Nanobody substitutions against 7,8-dihydroneopterin aldolase

The target is 7,8-dihydroneopterin aldolase from Hyphomicrobiales: MDRIILRDLAFFAYHGVYQEEASLGQRFYFDLDCYTDLRPAGISDDENDTVRYDHIAKRVENIVLNKRFNLIEALAEAVAKDLLTNMDKLQKVRVRVRKPAAPIAAIVKDIAVEIKRTRKDYIK

The starting nanobody, numbered sequentially rather than by an antibody scheme: QVQLQESGGGLVQAGGSLRLSCAASGFTVSTAQDGWYRQAPGKEREFVAAIDLLGVPMYADSVKGRFTISRDNAKNTVYLQMNSLKPEDTAVYYCAALRFTGYVLKGYWGQGTQVTVSS

A model of the two together, with the target as the first chain:
Amino acid sequence: MDRIILRDLAFFAYHGVYQEEASLGQRFYFDLDCYTDLRPAGISDDENDTVRYDHIAKRVENIVLNKRFNLIEALAEAVAKDLLTNMDKLQKVRVRVRKPAAPIAAIVKDIAVEIKRTRKDYIK
Amino acid sequence: QVQLQESGGGLVQAGGSLRLSCAASGFTVSTAQDGWYRQAPGKEREFVAAIDLLGVPMYADSVKGRFTISRDNAKNTVYLQMNSLKPEDTAVYYCAALRFTGYVLKGYWGQGTQVTVSS
């Protein structure tokens, strides 16, 4: 299935279980695969026949900046739910949330969760 | 003992520039996320800029293109270069660091430096 791809979509936000994360914030990255049939727009050359990737990015930004989650699993779920319930041409999404500066007692370059969801997960 | 000391604040006319410095002791700035926050009278403290352990900066939308965060590891110092200053930038500016030491996550704040931008 065709997809719209966003990589390294970045925001400064205050998600996390630690009070220090809630106070100081950190960078989060989003990698998205948004599955939809791209043939109609490819034939018509009409933006109304696709899902605009700038609208996808804006919806993610709104969730990330205006909601607060303890777990990046919950953040990923909220992003997937918002995209699939509000953008009717999207059939499936893969959402990866990366937390590259996660405060853990080990040296790691990246901490991430990745989920895959379909419209059936949220809409009958 | 971890300490952060801001300097470089002052009075400047709109359109001017200032460079804030945050001298750190008790830890190495490259092992932390280092950031700048500001608080105007009667308002909540807000994020301005941060640079993470990987050296990647982020900025609040209100300062993008005008402010630059950097660090000098040799001097163990974090900087905020503020250009094209506006009266809305008037605030106390705080340096802060987020780091872990072994198993403990700690946040550290400086005492703040006043920046006043006159119109």

All structures and changes in binding described here come from computation, not experiment.

Q: What does D52I/V56D, in the nanobody's CDR2 loop, do?

A: It makes a poorer predicted binder. In the starting design, binder Asp52 forms a salt bridge with target Arg27, while binder Val56 rests against that arginine and hydrogen-bonds to it through its own backbone. Isoleucine cannot form the bridge, and an aspartate at 56 apparently does not compensate, though the variant has no reliable modelled position. The start remains the working design.

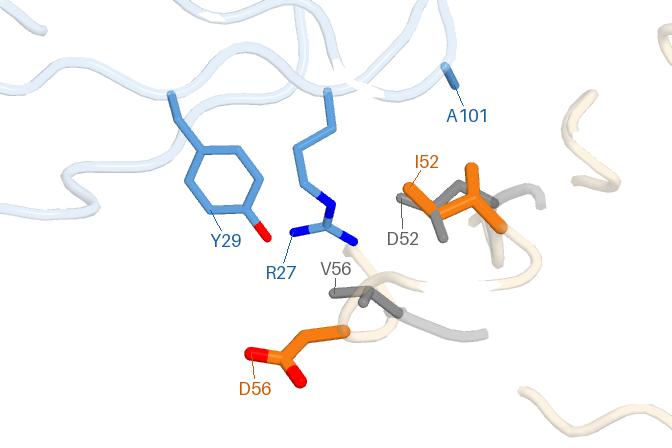
D52I/V56D overlaid on the earlier pose, with old side chains in gray, new ones in orange, and target Arg27, Tyr29 and Ala101 in blue. Here and below, any dashes link polar atoms that lie close in one sampled model; the description keeps to bonds found in a majority of the models.

Q: How does L53R/M58F, also in CDR2, fare?

A: The modelled interaction gets much stronger. Binder Arg53 keeps leucine's contact with target Ala101 and adds a hydrogen bond to the Ala102 backbone. Binder Phe58 covers the same target strand residues as methionine (Ala10, Phe11, Phe12 and Arg27), where a rigid ring may fit more snugly. Binder Leu54 also gains contact with target Pro100. The credit cannot be divided, and both substitutions enter the working design.

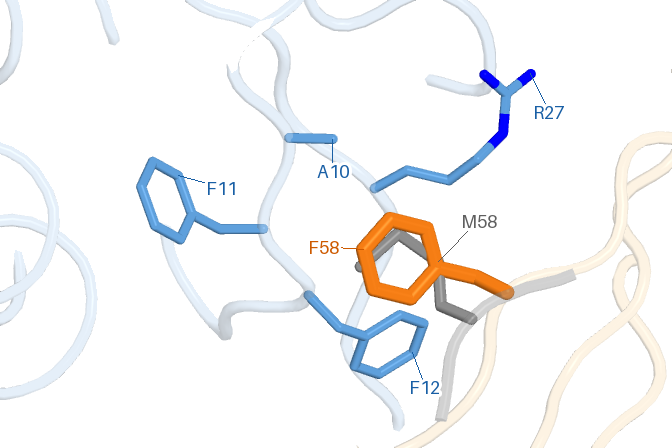
M58F with target Ala10, Phe11, Phe12 and Arg27.

Q: What about R53I/L54G/F58M/G107A?

A: This variant scores far below the working design and is dropped. It cannot be placed on the target with confidence. It gives up the binder's newly added arginine and aromatic ring, along with the leucine that meets target Pro100. Those losses plausibly matter more than enlarging CDR3 Gly107, which only grazes target Glu20 and Leu24.

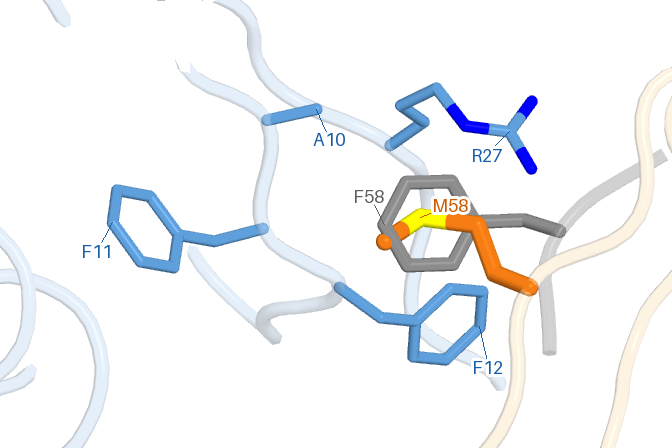
F58M beside target Ala10, Phe11, Phe12 and Arg27.

Q: What happens with D52G/R53I?

A: The result is expected to be a much weaker binder, so neither substitution stays. No dependable complex emerges. Glycine cannot reproduce the salt bridge to target Arg27, and isoleucine's side chain cannot hydrogen-bond to target Ala102, so the loop probably loses two neighbouring polar anchors at once.

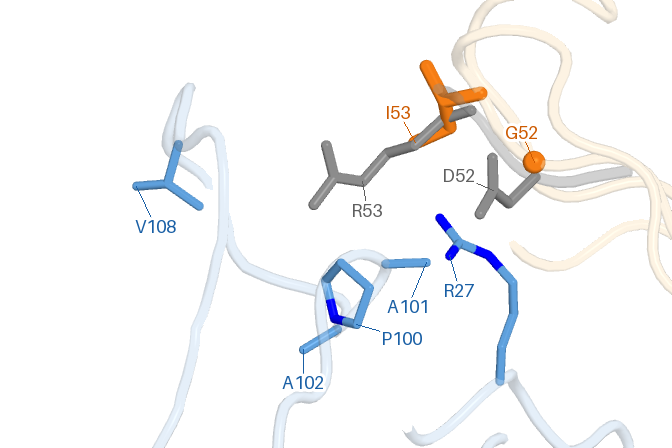
D52G/R53I on the earlier pose, with target Arg27, Pro100, Ala101, Ala102 and Val108.

Q: How does F58Y/A97W compare?

A: It is a far poorer predicted binder and is set aside. Binder Tyr58 touches only target Arg27, losing Ala10, Phe11 and Phe12, perhaps because its hydroxyl suits that nonpolar patch badly. In CDR3, Ala97 brushes target Leu24, whereas the bulky Trp97 finds no lasting contact. Binder Arg53 gains a hydrogen bond to the target's Val108 backbone, but binder Leu54 leaves Pro100. Either substitution could be responsible.

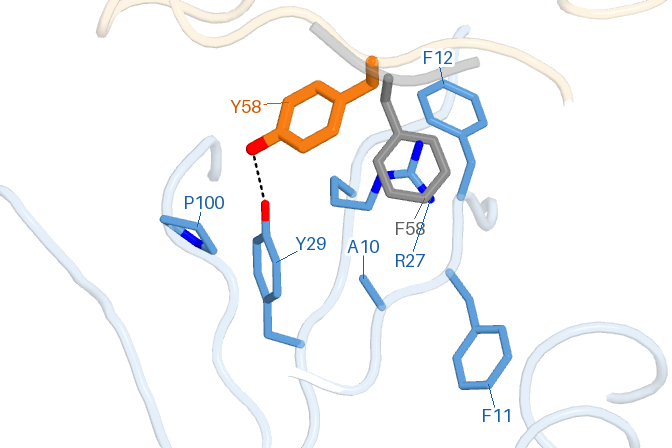
F58Y among target Ala10, Phe11, Phe12, Arg27, Tyr29 and Pro100.

Q: What does R53T do alone?

A: The modelled interaction gets weaker. Binder Arg53 lies against target Ala101 and hydrogen-bonds to the Ala102 backbone, while threonine makes no consistent contact. It is probably too short to reach this target loop, so arginine stays.

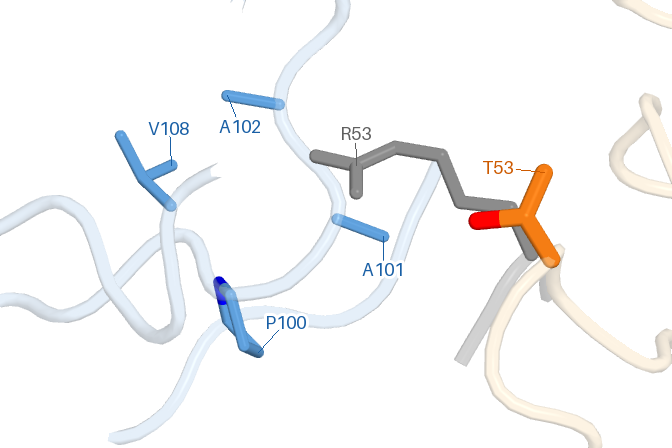
R53T near target Pro100, Ala101, Ala102 and Val108.

Q: And L54K, one position along?

A: It scores far above the working design and takes its place. Where leucine simply touches target Pro100, binder Lys54 hydrogen-bonds to the backbones of target Pro100, Val108 and Lys109 and lies against Ile107. Backbone carbonyls are good partners for lysine's charged tip, which seems to outweigh the nearby positive charge of target Arg27. Binder Arg53 also shifts, leaving target Ala101 and bonding to the backbones of Ile104 and Ala106.

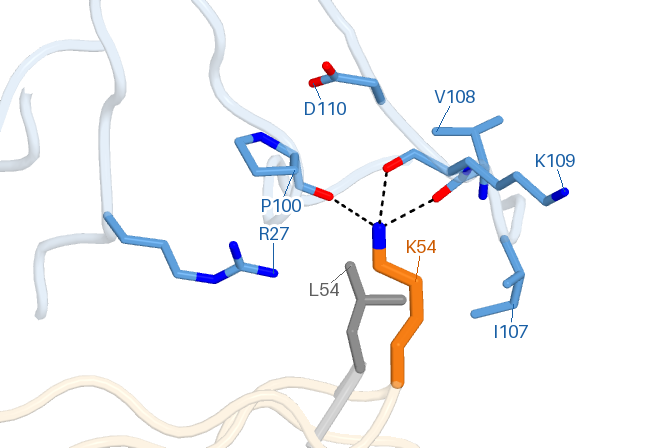
L54K with target Arg27, Pro100, Ile107, Val108, Lys109 and Asp110.

Q: What is the effect of R53P/K54E?

A: Predicted binding is much weaker, and the working design stands. Binder Pro53 touches target Ala102 and Pro103 but cannot donate arginine's hydrogen bonds, and Glu54 holds none of lysine's contacts. A carboxylate is likely a poor match for the loop's carbonyl oxygens. Elsewhere, gains such as a backbone hydrogen bond from binder Val56 to target Arg27 evidently fall short of compensating.

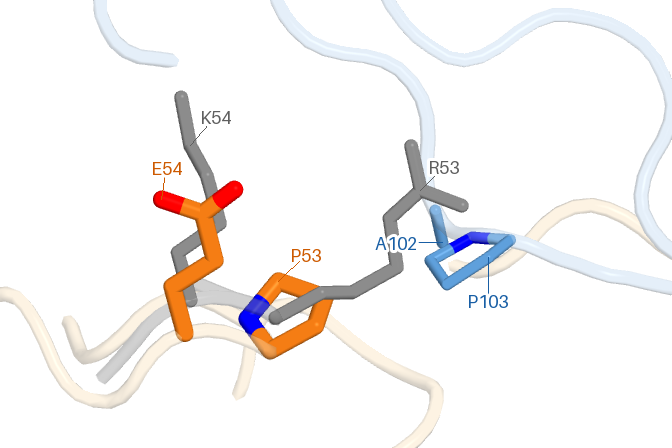
R53P/K54E, with the old binder overlaid on the new pose near target Ala102 and Pro103.

Q: Where does R53Y/K106H land?

A: It scores below the working design and is not kept. Binder Tyr53 merely skims target Ala106, Ile107 and Val108, without arginine's backbone hydrogen bonds. CDR3 position 106 hardly reaches target Glu20 as either lysine or histidine, so the change at 53 is the likelier cause.

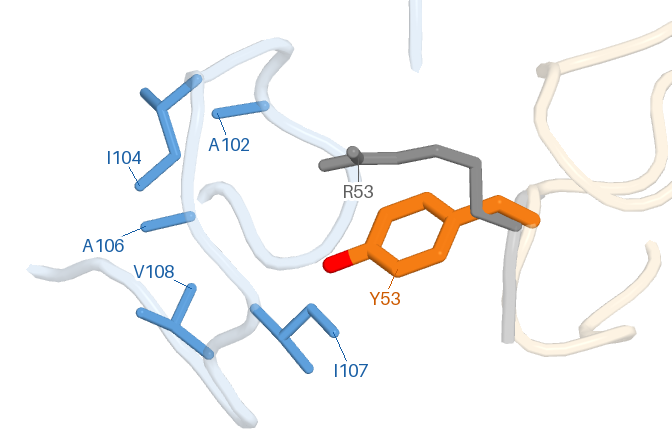
R53Y beside target Ala102, Ile104, Ala106, Ile107 and Val108.

Q: What comes of F58G/A97L/F100W/G107H?

A: A much poorer predicted binder, which is discarded. Its placement is uncertain, so only the old contacts offer clues. Glycine removes the binder's ring from the patch around target Phe12, and tryptophan may fit badly where CDR3 Phe100 meets target Pro103, Ile104 and Ala105. Larger residues at binder positions 97 and 107 could also crowd target Leu24.

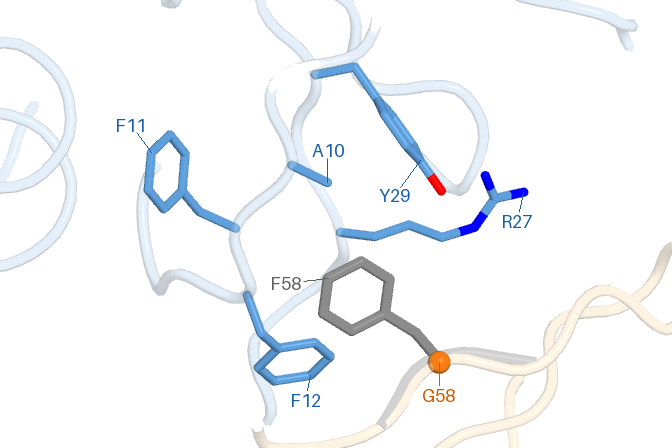
F58G on the earlier pose, with target Ala10, Phe11, Phe12, Arg27 and Tyr29.

Q: How does the single substitution V56E do?

A: It is expected to be a weaker binder, so valine remains. Both residues rest against target Arg27, but glutamate forms no salt bridge despite its opposite charge. The contacts do not explain the decline.

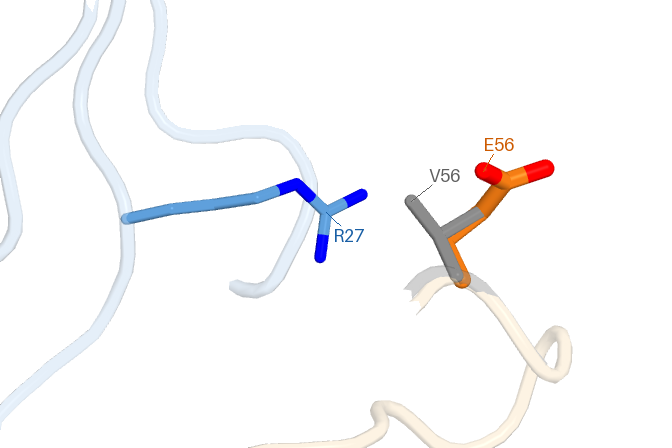
V56E next to target Arg27.

Q: What follows from Q33S/D52F/R53I/L98F, spanning all three CDRs?

A: The modelled interaction gets far weaker, and nothing is carried forward. No convincing bound arrangement appears. The substitutions threaten the hydrogen bond from binder Gln33 to the target's Gly25 backbone, remove the polar groups at 52 and 53, and replace the leucine against target Glu20 and Leu24. No one change can be singled out.

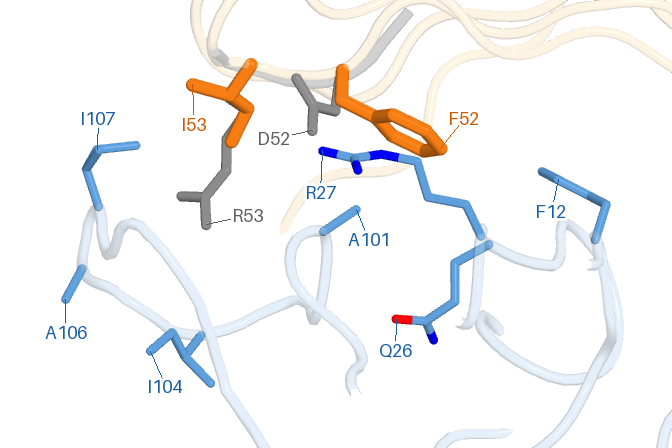
D52F and R53I on the earlier pose, with target residues including Arg27, Ala101, Ile104 and Ala106.

Q: What about K54R/F58M?

A: The pair scores far below the working design, which is unchanged. Both swaps look conservative, yet the variant has no trustworthy pose. Arginine's broad tip may not fit where lysine bonds to target Pro100, Val108 and Lys109, and methionine may cover the patch around target Phe12 less well than a ring.

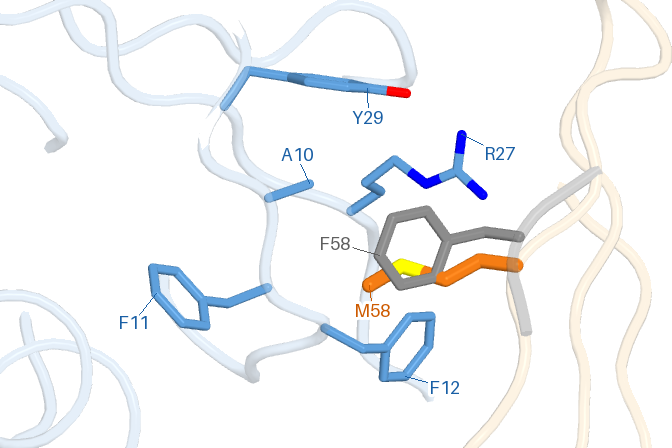
F58M with target Ala10, Phe11, Phe12, Arg27 and Tyr29.

Q: What does V56I/K106I do?

A: Predicted binding is about the same, and the working design is retained. Binder Ile56 sits against target Arg27 as valine does, and position 106 still only brushes target Glu20. Both sites appear to tolerate isoleucine.

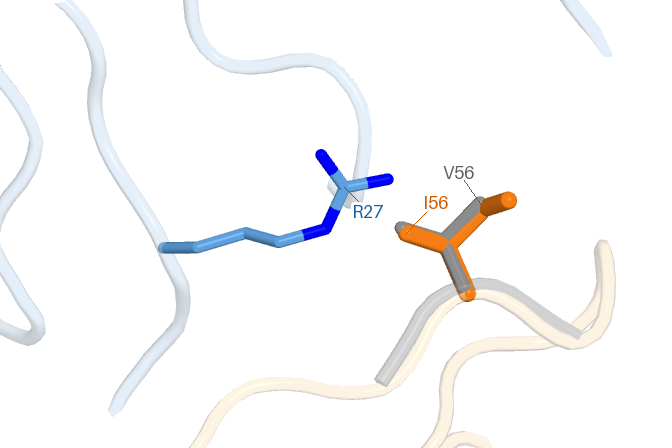
V56I beside target Arg27.

Q: How does K54Y/L98R/G102R/K106H fare?

A: It is a better predicted binder and becomes the working design. In CDR3, Leu98 touches target Glu20 and Leu24. Arg98 gives up Glu20, keeps Leu24, adds Gln26 and hydrogen-bonds to the backbones of target Gly25 and Ala101. Binder Gln33 and Phe100 also pick up target Gln26 and Tyr18, respectively.

Meanwhile, binder Tyr54 keeps only the hydrogen bond to target Val108, binder position 102 has no stable contact before or after, and 106 stays marginal. L98R therefore looks like the main contributor, though it is not tested alone.

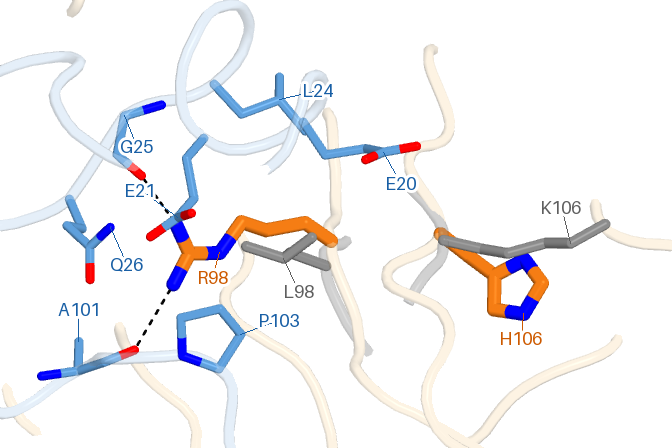
L98R and K106H with target residues including Glu20, Leu24, Gly25, Gln26 and Ala101.

Q: What happens with D52T/Y54M/R98Q/F100W?

A: The variant is expected to be a much weaker binder and is not adopted. Its position on the target is unresolved. It loses the charge that pairs with target Arg27, the tyrosine that bonds to Val108 and the arginine that spans Gly25 and Ala101, while enlarging the ring beside target Tyr18 and Pro103. Any of these could contribute.

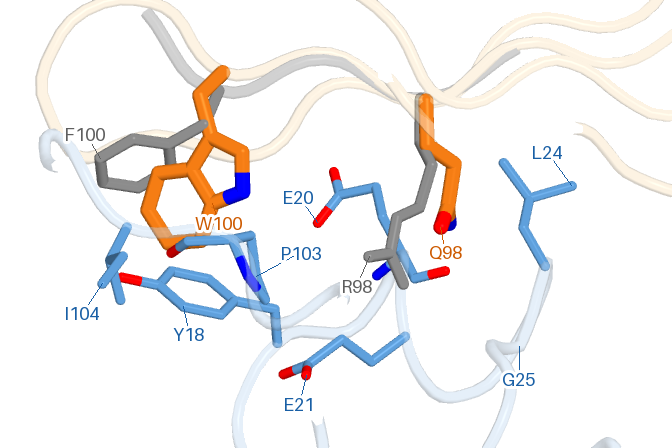
R98Q and F100W on the earlier pose, with target residues including Tyr18, Leu24, Gly25 and Pro103.

The best design overall carries L53R/L54Y/M58F/L98R/G102R/K106H. It is a far better predicted binder than the start, and its interface is modelled with confidence.

Its sequence is: QVQLQESGGGLVQAGGSLRLSCAASGFTVSTAQDGWYRQAPGKEREFVAAIDRYGVPFYADSVKGRFTISRDNAKNTVYLQMNSLKPEDTAVYYCAARRFTRYVLHGYWGQGTQVTVSS

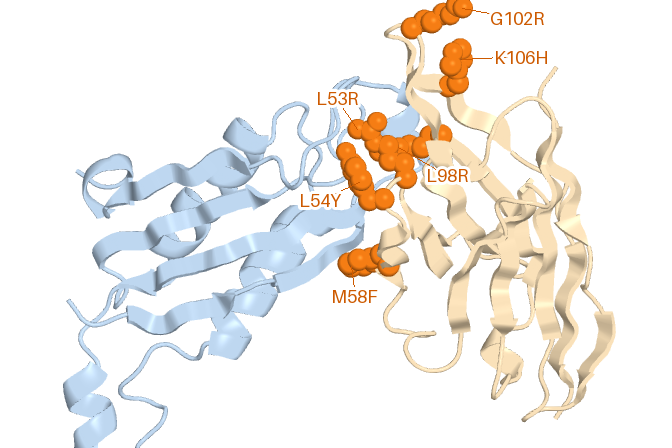
The final complex, with the target pale blue, the binder pale orange and side chains that differ from the start as orange spheres.

Against this target, the predictions favor long side chains that donate hydrogen bonds to exposed backbone. Binder Arg53 reaches target Ile104 and Ala106, and binder Arg98 links target Gly25 and Ala101. At binder position 54, lysine scores far above leucine. Tyrosine appears there in the best design, but is never compared with lysine in isolation.

On the target's strands, the favored arrangement is binder Asp52 paired with Arg27, Phe58 over Ala10, Phe11 and Phe12, and valine or isoleucine at binder position 56. Unchanged binder residues complete the interface. Phe47 and Ala50 meet target Phe12, Tyr37 and Trp109 meet Leu24, Gln33 bonds to Gly25, and the nonpolar Phe100 and Leu105 cover target Tyr18 and Pro103.

The predictions argue against replacing binder Asp52, Arg53 or Phe58, placing acidic residues at 54 or 56, and adding bulk at 97 or 100. Of these cautions, only R53T and V56E rest on single substitutions, and the others are inferred from combinations.